# Reading a minibinder interface, side chain by side chain

The target is an SRPBCC domain-containing protein: MEKTTIKNGIEINAPAAKVWDVLLQDHYVRQWYAAFSEGAYADTDWKLGSKVLFTDHTQNGMIGKVVEHTPHQVLSVQYEGLLVNGEEDTQSEGAQAVQGGLETYRLKETAQGTQIAVEGDMSPEYYDMMVESWDKALLKIKELAENNTH

The starting binder is an 83-residue minibinder: MKYFSFSNIGAYNLLILHNAATNGEEPQEKKSAEYLRKLIEVQEDYLEELKEAGADPEEIEERERMIEGLKRILKEAEEEEAQ

Here is the predicted structure of the unmutated complex.
Amino acid sequence: MEKTTIKNGIEINAPAAKVWDVLLQDHYVRQWYAAFSEGAYADTDWKLGSKVLFTDHTQNGMIGKVVEHTPHQVLSVQYEGLLVNGEEDTQSEGAQAVQGGLETYRLKETAQGTQIAVEGDMSPEYYDMMVESWDKALLKIKELAENNTH
Amino acid sequence: MKYFSFSNIGAYNLLILHNAATNGEEPQEKKSAEYLRKLIEVQEDYLEELKEAGADPEEIEERERMIEGLKRILKEAEEEEAQ
């Protein structure tokens, strides 16, 4: 397997609409994003074309744009740069290094619930570390989606 | 170094930790000893791949310095968790 693209996924015993809520709603996002960084969240309205700020209390992180949004089916973000102490940076070498990278979530209804697949670019030096972080995030997404009182 | 991010706050934090380790600095975000042990293992494996591939000696030396920095940070985390 080439270590420049992560392709990961799991089966979740819940409807696609519930999995979608877990992927996008702030109170859920803060829980599964902890697999990547404690206290992290996404500042966005998730509308097609909207900016997404992936950040935490330090006001550091990354800037993206929603490039695909089909409810209960696909969400895709394309990265545009860095957030550094609350200021957007799309011009530096570091910001340009992340530009154009895609992160895509796809949901498919199945007989047992919902298959979620995540796909995105990752440099080879961090691939194995990020695969493990994604494994933890997907298990948390599954837990949250399956924790249904109805 | 060209860097593509998948879950970008996590990848961003790895880049920041990499730079702090390389420069002998304290990381902005604390990581558990368990996380640091895994990261060091991954980086040591990648270093061996670079050496076998005949990578630029400067890249190898930078990565060795970064790994030594991570080991320093790990030792501090282990001492804190033991208290």

The binder meets the target with an N-terminal loop and three helices. Its first helix lies against target residues including Tyr33, Met62, Tyr126 and Met130. The second follows the target's helical stretch from Pro124 to Glu132, and the third reaches target Glu125.

All structures here are computer models, and the binding effects are predicted from them, not measured. Each mutant is built from and compared with the parent sequence, meaning the best design so far. Replacements are always in the binder.

## The N-terminal loop

Will the target be bound less tightly after F4M+S7W? Yes, the prediction is for looser binding. In the parent, binder Phe4 and Ser7 only graze the target, and the mutant has no reliable bound position. Tryptophan may be too large for the serine's space near target Glu103 and Met122, but the two replacements cannot be judged separately.

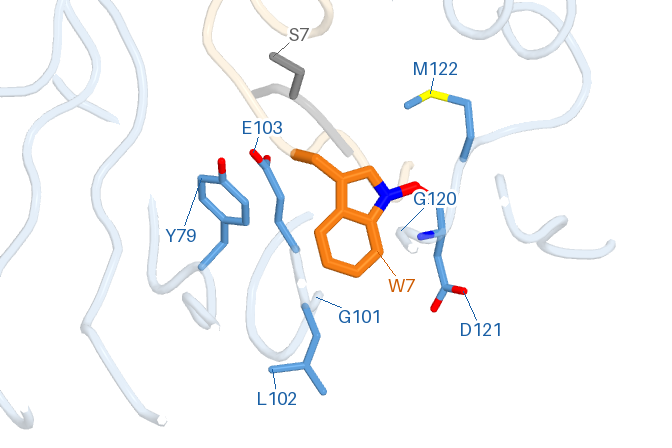
S7W, with the old side chain in gray, the new one in orange, and target residues including Tyr79, Glu103 and Met122 in blue. Throughout, dashed lines are the polar contacts of just the one model drawn; the text goes by what most predictions agree on, which may be fewer bonds.

Could N8L weaken the interaction? Yes, it likely weakens it greatly. Binder Asn8 sits lightly against target Met62, Tyr79 and Glu103, and with leucine the complex becomes uncertain. The two side chains are similar in size, which suggests that the polar amide matters.

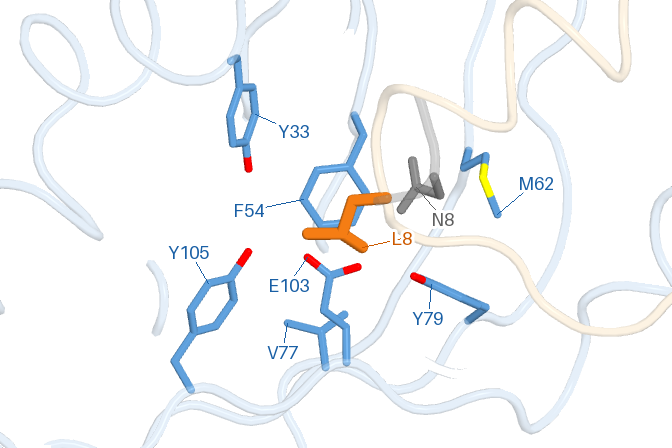
N8L beside target Met62, Tyr79 and Glu103.

Where does N8R land relative to the parent sequence? Far below it in predicted binding. Arginine might seem a natural partner for target Glu103, yet no dependable binding arrangement emerges. Its long side chain probably cannot fit where asparagine does.

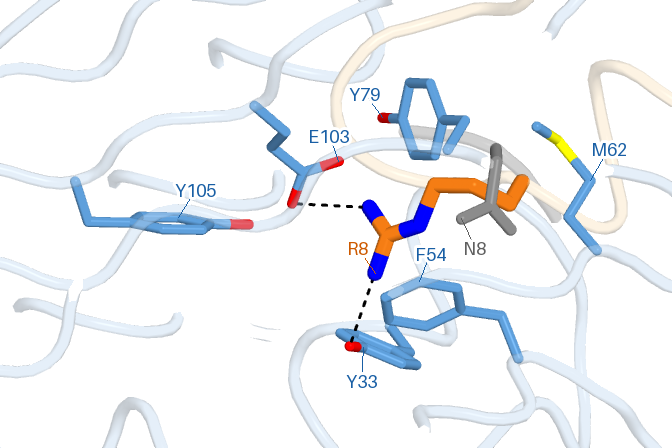
N8R with target Tyr33, Tyr79 and Glu103.

Is the F6Y+I16K version a better binder? Yes, it is predicted to be better, and it becomes the parent sequence. Binder Phe6 only skimmed target Tyr79, Asp121 and Met122, whereas Tyr6 rests against target Val98 and Tyr126. Binder Asn8 also gains a hydrogen bond to target Glu103, and binder His18 settles against target Tyr126.

Binder position 16 makes no consistent contact before or after. That makes the better-seated ring a tempting explanation, although neither replacement is tested alone.

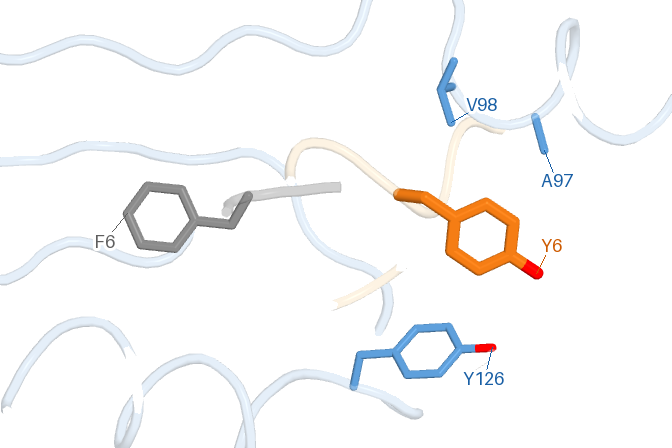
F6Y near target Ala97, Val98 and Tyr126.

## The helices and their neighboring loops

Does Y12N+E29K give the target a stronger partner? No, a much weaker one is expected. Binder Tyr12 covers target Met62 and Leu82, while binder Glu29 hardly reaches the target. The mutant cannot be placed with confidence. Losing a broad ring from that hydrophobic patch could be costly, though the charge reversal may contribute.

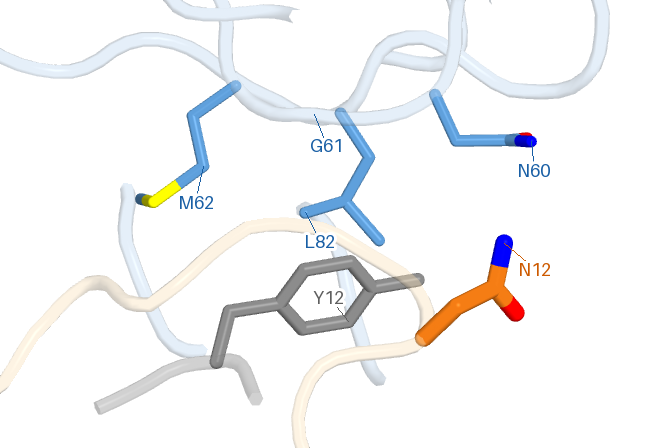
Y12N facing target Asn60, Gly61, Met62 and Leu82.

True or false: A11W changes binding very little. False; predicted binding deteriorates sharply. Binder Ala11, on the first helix, tucks its methyl group against target Met122, Tyr126 and Met130. Tryptophan yields no convincing complex, probably because this snug spot has no room for an indole ring.

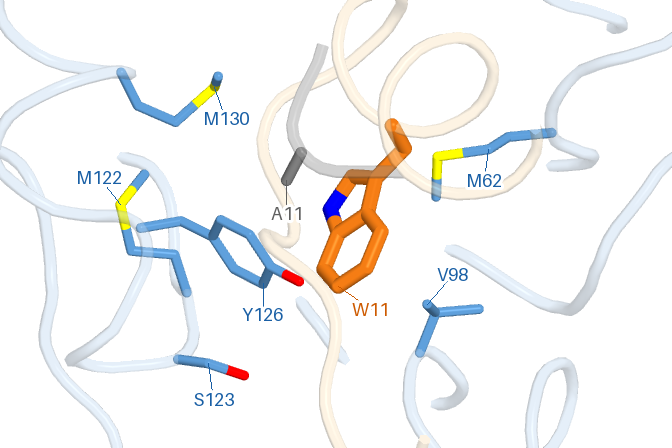
A11W among target Met122, Tyr126 and Met130.

Will the target be held less tightly after Y35F? Yes, far less tightly, according to the prediction. Either ring on the binder's second helix contacts target Met129, but binder Lys38 loses its packing against that methionine, and binder Tyr46 loses target Pro124. The contacts do not explain why removing one hydroxyl should have such reach.

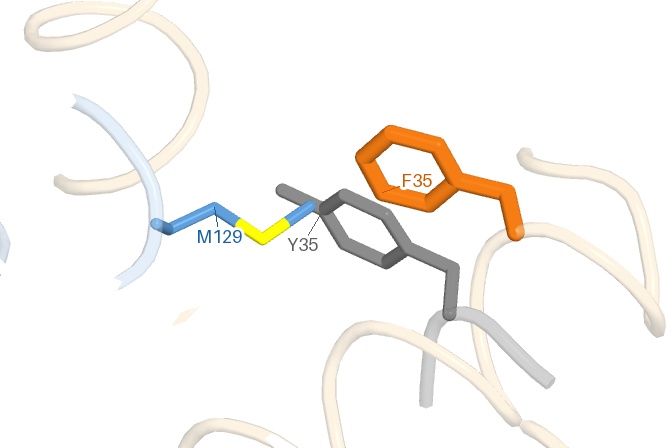
Y35F next to target Met129.

Could Y6L weaken the interaction? Yes, it is expected to weaken it severely. Tyr6, in the binder's loop, lies against target Val98 and Tyr126, and leucine leaves the binding mode unresolved. Being hydrophobic is apparently insufficient here, and the reach and flat face of an aromatic ring may be needed.

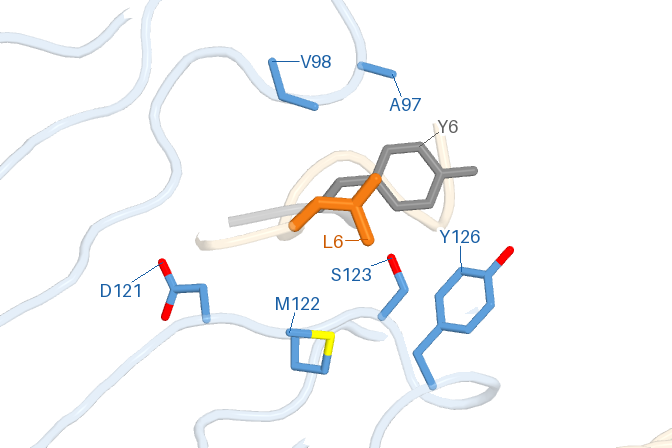
Y6L with target Val98, Met122 and Tyr126.

Where does R63E land relative to the parent sequence? Its computed binding falls far below. Arg63, on the binder's third helix, leans on target Glu125 and forms a salt bridge with it. Glutamate would turn that attraction into repulsion, a plausible reason why the mutant finds no reliable fit.

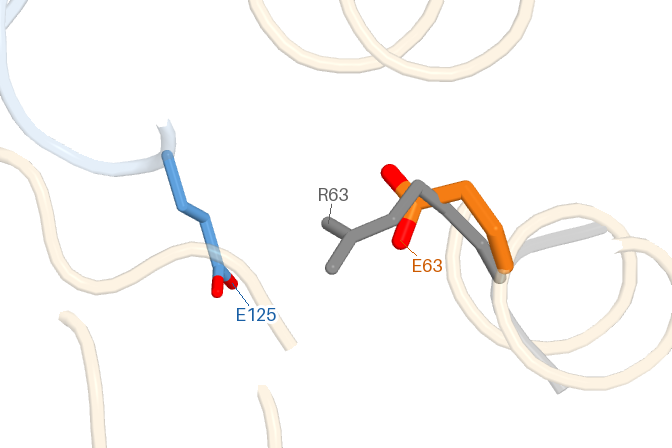
R63E opposite target Glu125.

Does Y35L+L39Y make a better binder? No, it is predicted to be much poorer. Both second-helix positions originally press on target Met129. Binder Leu35 now scarcely reaches it, while binder Tyr39 keeps that contact and adds target Tyr126. An added contact thus guarantees nothing, although either replacement could be responsible for the drop.

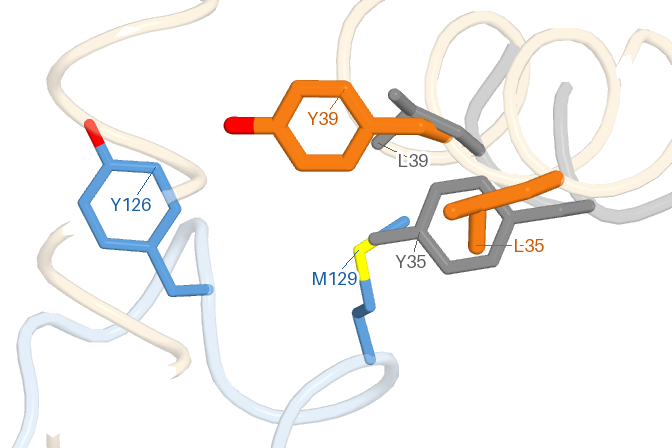
Y35L+L39Y around target Tyr126 and Met129.

## Around target Tyr126 and Met129

Does L15Y give the target a stronger partner? Yes, a stronger one is predicted, and L15Y joins F6Y+I16K in the parent sequence. On the binder's first helix, Leu15 only brushed target Tyr126, whereas Tyr15 packs against it. The larger aromatic side chain seems to close a gap. Elsewhere, binder Asn8 gains a hydrogen bond to target Tyr33.

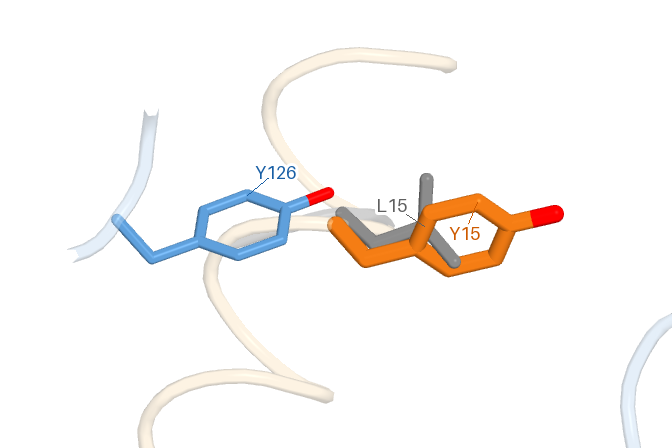
L15Y beside target Tyr126.

True or false: F4D+A11P leaves binding much as it is. False; computed binding drops steeply. In this parent, binder Phe4 sits against target Val98, Gly101 and Asp121, and binder Ala11 keeps its hydrophobic niche. The mutant has no trustworthy placement. Aspartate could repel target Asp121, and proline could distort the start of the binder's first helix.

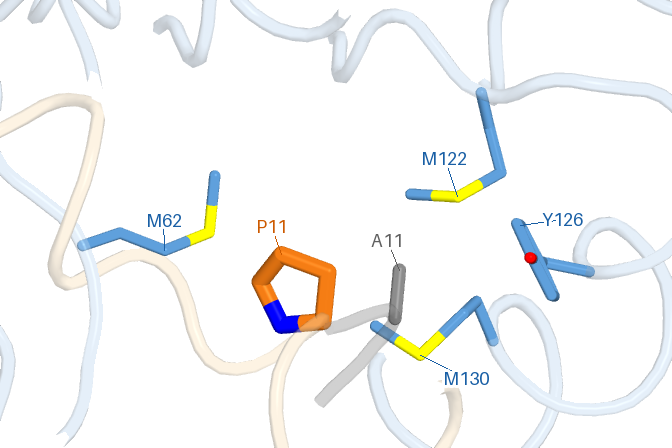
A11P surrounded by target Met62, Met122, Tyr126 and Met130.

Will the target be bound less tightly after S5P+Y15L? Yes, much less tightly in the prediction. The backbone of binder Ser5 hydrogen-bonds to target Ala97 and Ser123. Proline, which lacks a backbone NH, makes only glancing contacts, and binder Leu15 gives up the packing against target Tyr126. Both losses may count, and new contacts from binder Tyr3 to target Ala97 and binder Tyr6 to target Met122 apparently cannot compensate.

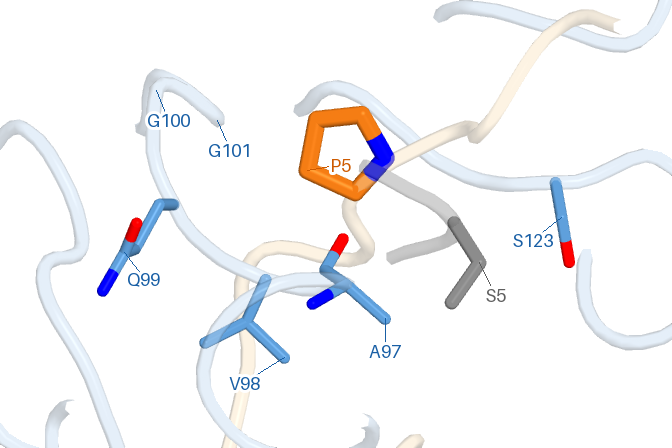
S5P alongside target Ala97, Val98 and Ser123.

Could Y15I+K38W weaken the interaction? Yes, it likely does, by a wide margin. The pair removes the ring that meets target Tyr126, along with a lysine that lies across target Met129 and forms a salt bridge with target Glu132. The resulting complex is too uncertain to show new contacts, and either loss might matter.

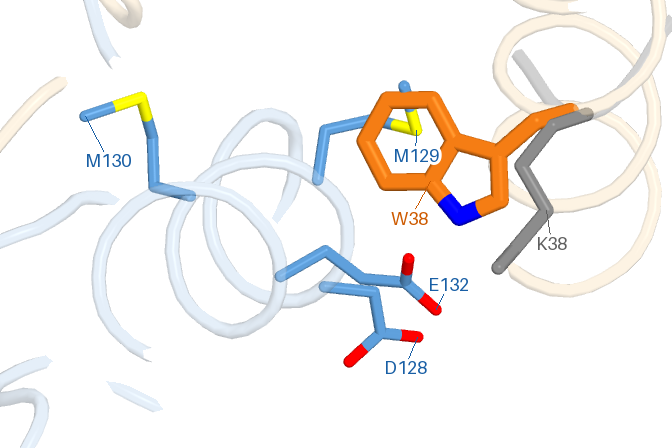
K38W near target Asp128, Met129 and Glu132.

## Polar side chains in and beside the first helix

Where does N13L land relative to the parent sequence? Far below it in modelled binding. Binder Asn13 hydrogen-bonds to target Ser37, which a leucine side chain cannot do. The bonds from binder Asn8 to target Tyr33 and binder His18 to target Glu125 also disappear, so this asparagine may help position the whole helix.

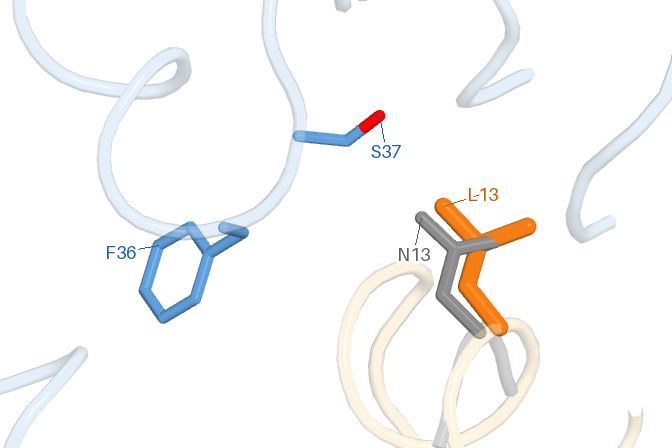
N13L next to target Phe36 and Ser37.

Is the N8F version a better binder? No, it is expected to be far poorer. Binder Asn8 now hydrogen-bonds to target Tyr33 and Glu103 while nestling against target Phe36, Met130 and Trp134. Phenylalanine gives no credible complex, probably because it adds bulk and cannot satisfy either polar partner.

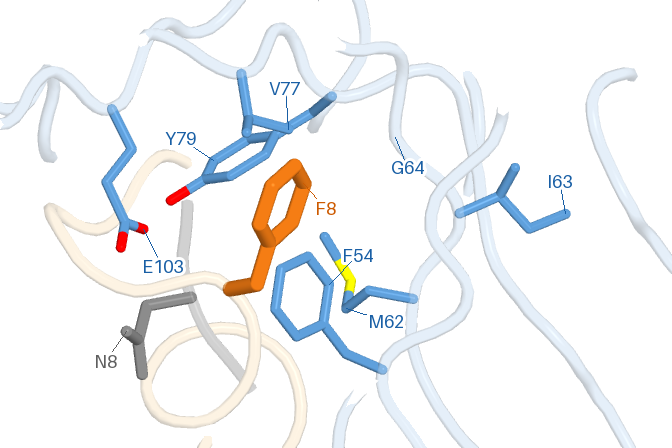
N8F among target Phe54, Met62, Tyr79 and Glu103.

Does N8R, made in the current parent sequence, give the target a stronger partner? No, again a far weaker one is predicted, with no clear bound arrangement. Arginine can donate hydrogen bonds, but presumably not with the compact geometry that lets asparagine link target Tyr33 and Glu103.

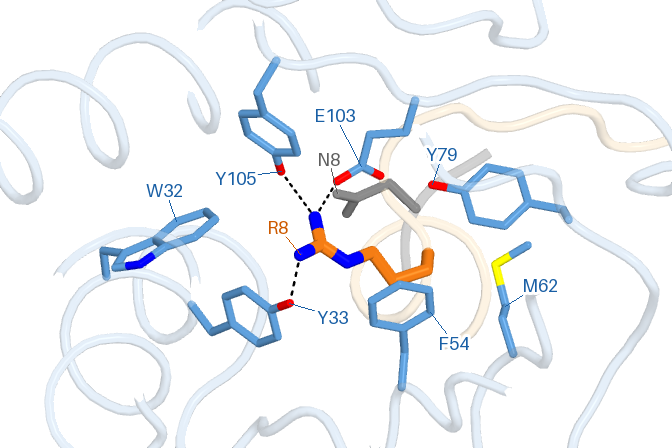
N8R with target Trp32, Tyr33, Tyr79 and Glu103.

True or false: H18D changes binding very little. False; predicted binding deteriorates. Binder His18 hydrogen-bonds to target Glu125 and rests on target Tyr126, while aspartate offers only a hydrogen bond to that tyrosine. Binder Tyr6, Ala11 and Arg63 also lose some packing. A negative charge near target Glu125 and the missing ring are both plausible causes.

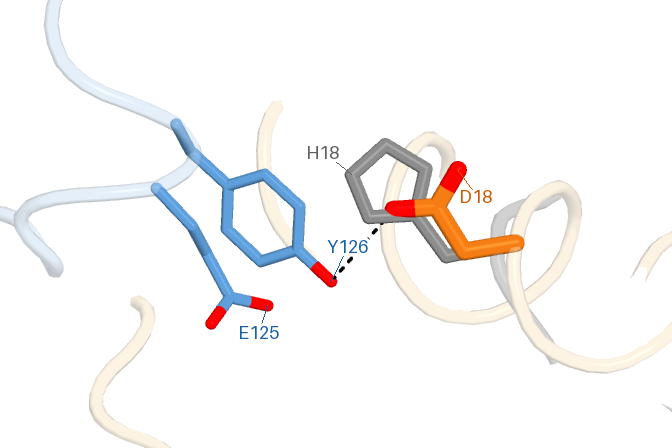
H18D facing target Glu125 and Tyr126.

## The interface as a whole

The best design carries F6Y+L15Y+I16K and is predicted to bind far better than the starting binder.

Its sequence is: MKYFSYSNIGAYNLYKLHNAATNGEEPQEKKSAEYLRKLIEVQEDYLEELKEAGADPEEIEERERMIEGLKRILKEAEEEEAQ

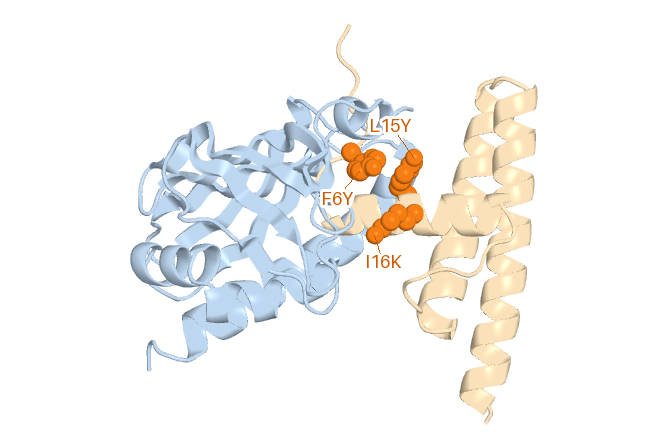
The whole final complex, with the target in pale blue, the binder in pale orange, and the side chains that differ from the start as orange spheres.

The predictions favor tyrosines at binder positions 6 and 15, both against target Tyr126, with a small alanine at position 11 nearby. They also favor keeping binder Tyr35 on target Met129, where even phenylalanine fares poorly. The preferred polar contacts are just as specific: binder Asn8 with target Tyr33 and Glu103, binder Asn13 with target Ser37, and binder His18 and Arg63 with target Glu125.

Binder Phe4 and Tyr12 supply further aromatic packing, Ser5 and Ser7 backbone hydrogen bonds, and Lys38 a salt bridge, although these positions are changed only in paired replacements. On this evidence, a binder should avoid bulk at positions 8 and 11, leucine in place of the interface asparagines or tyrosines, and negative charge facing target Glu125.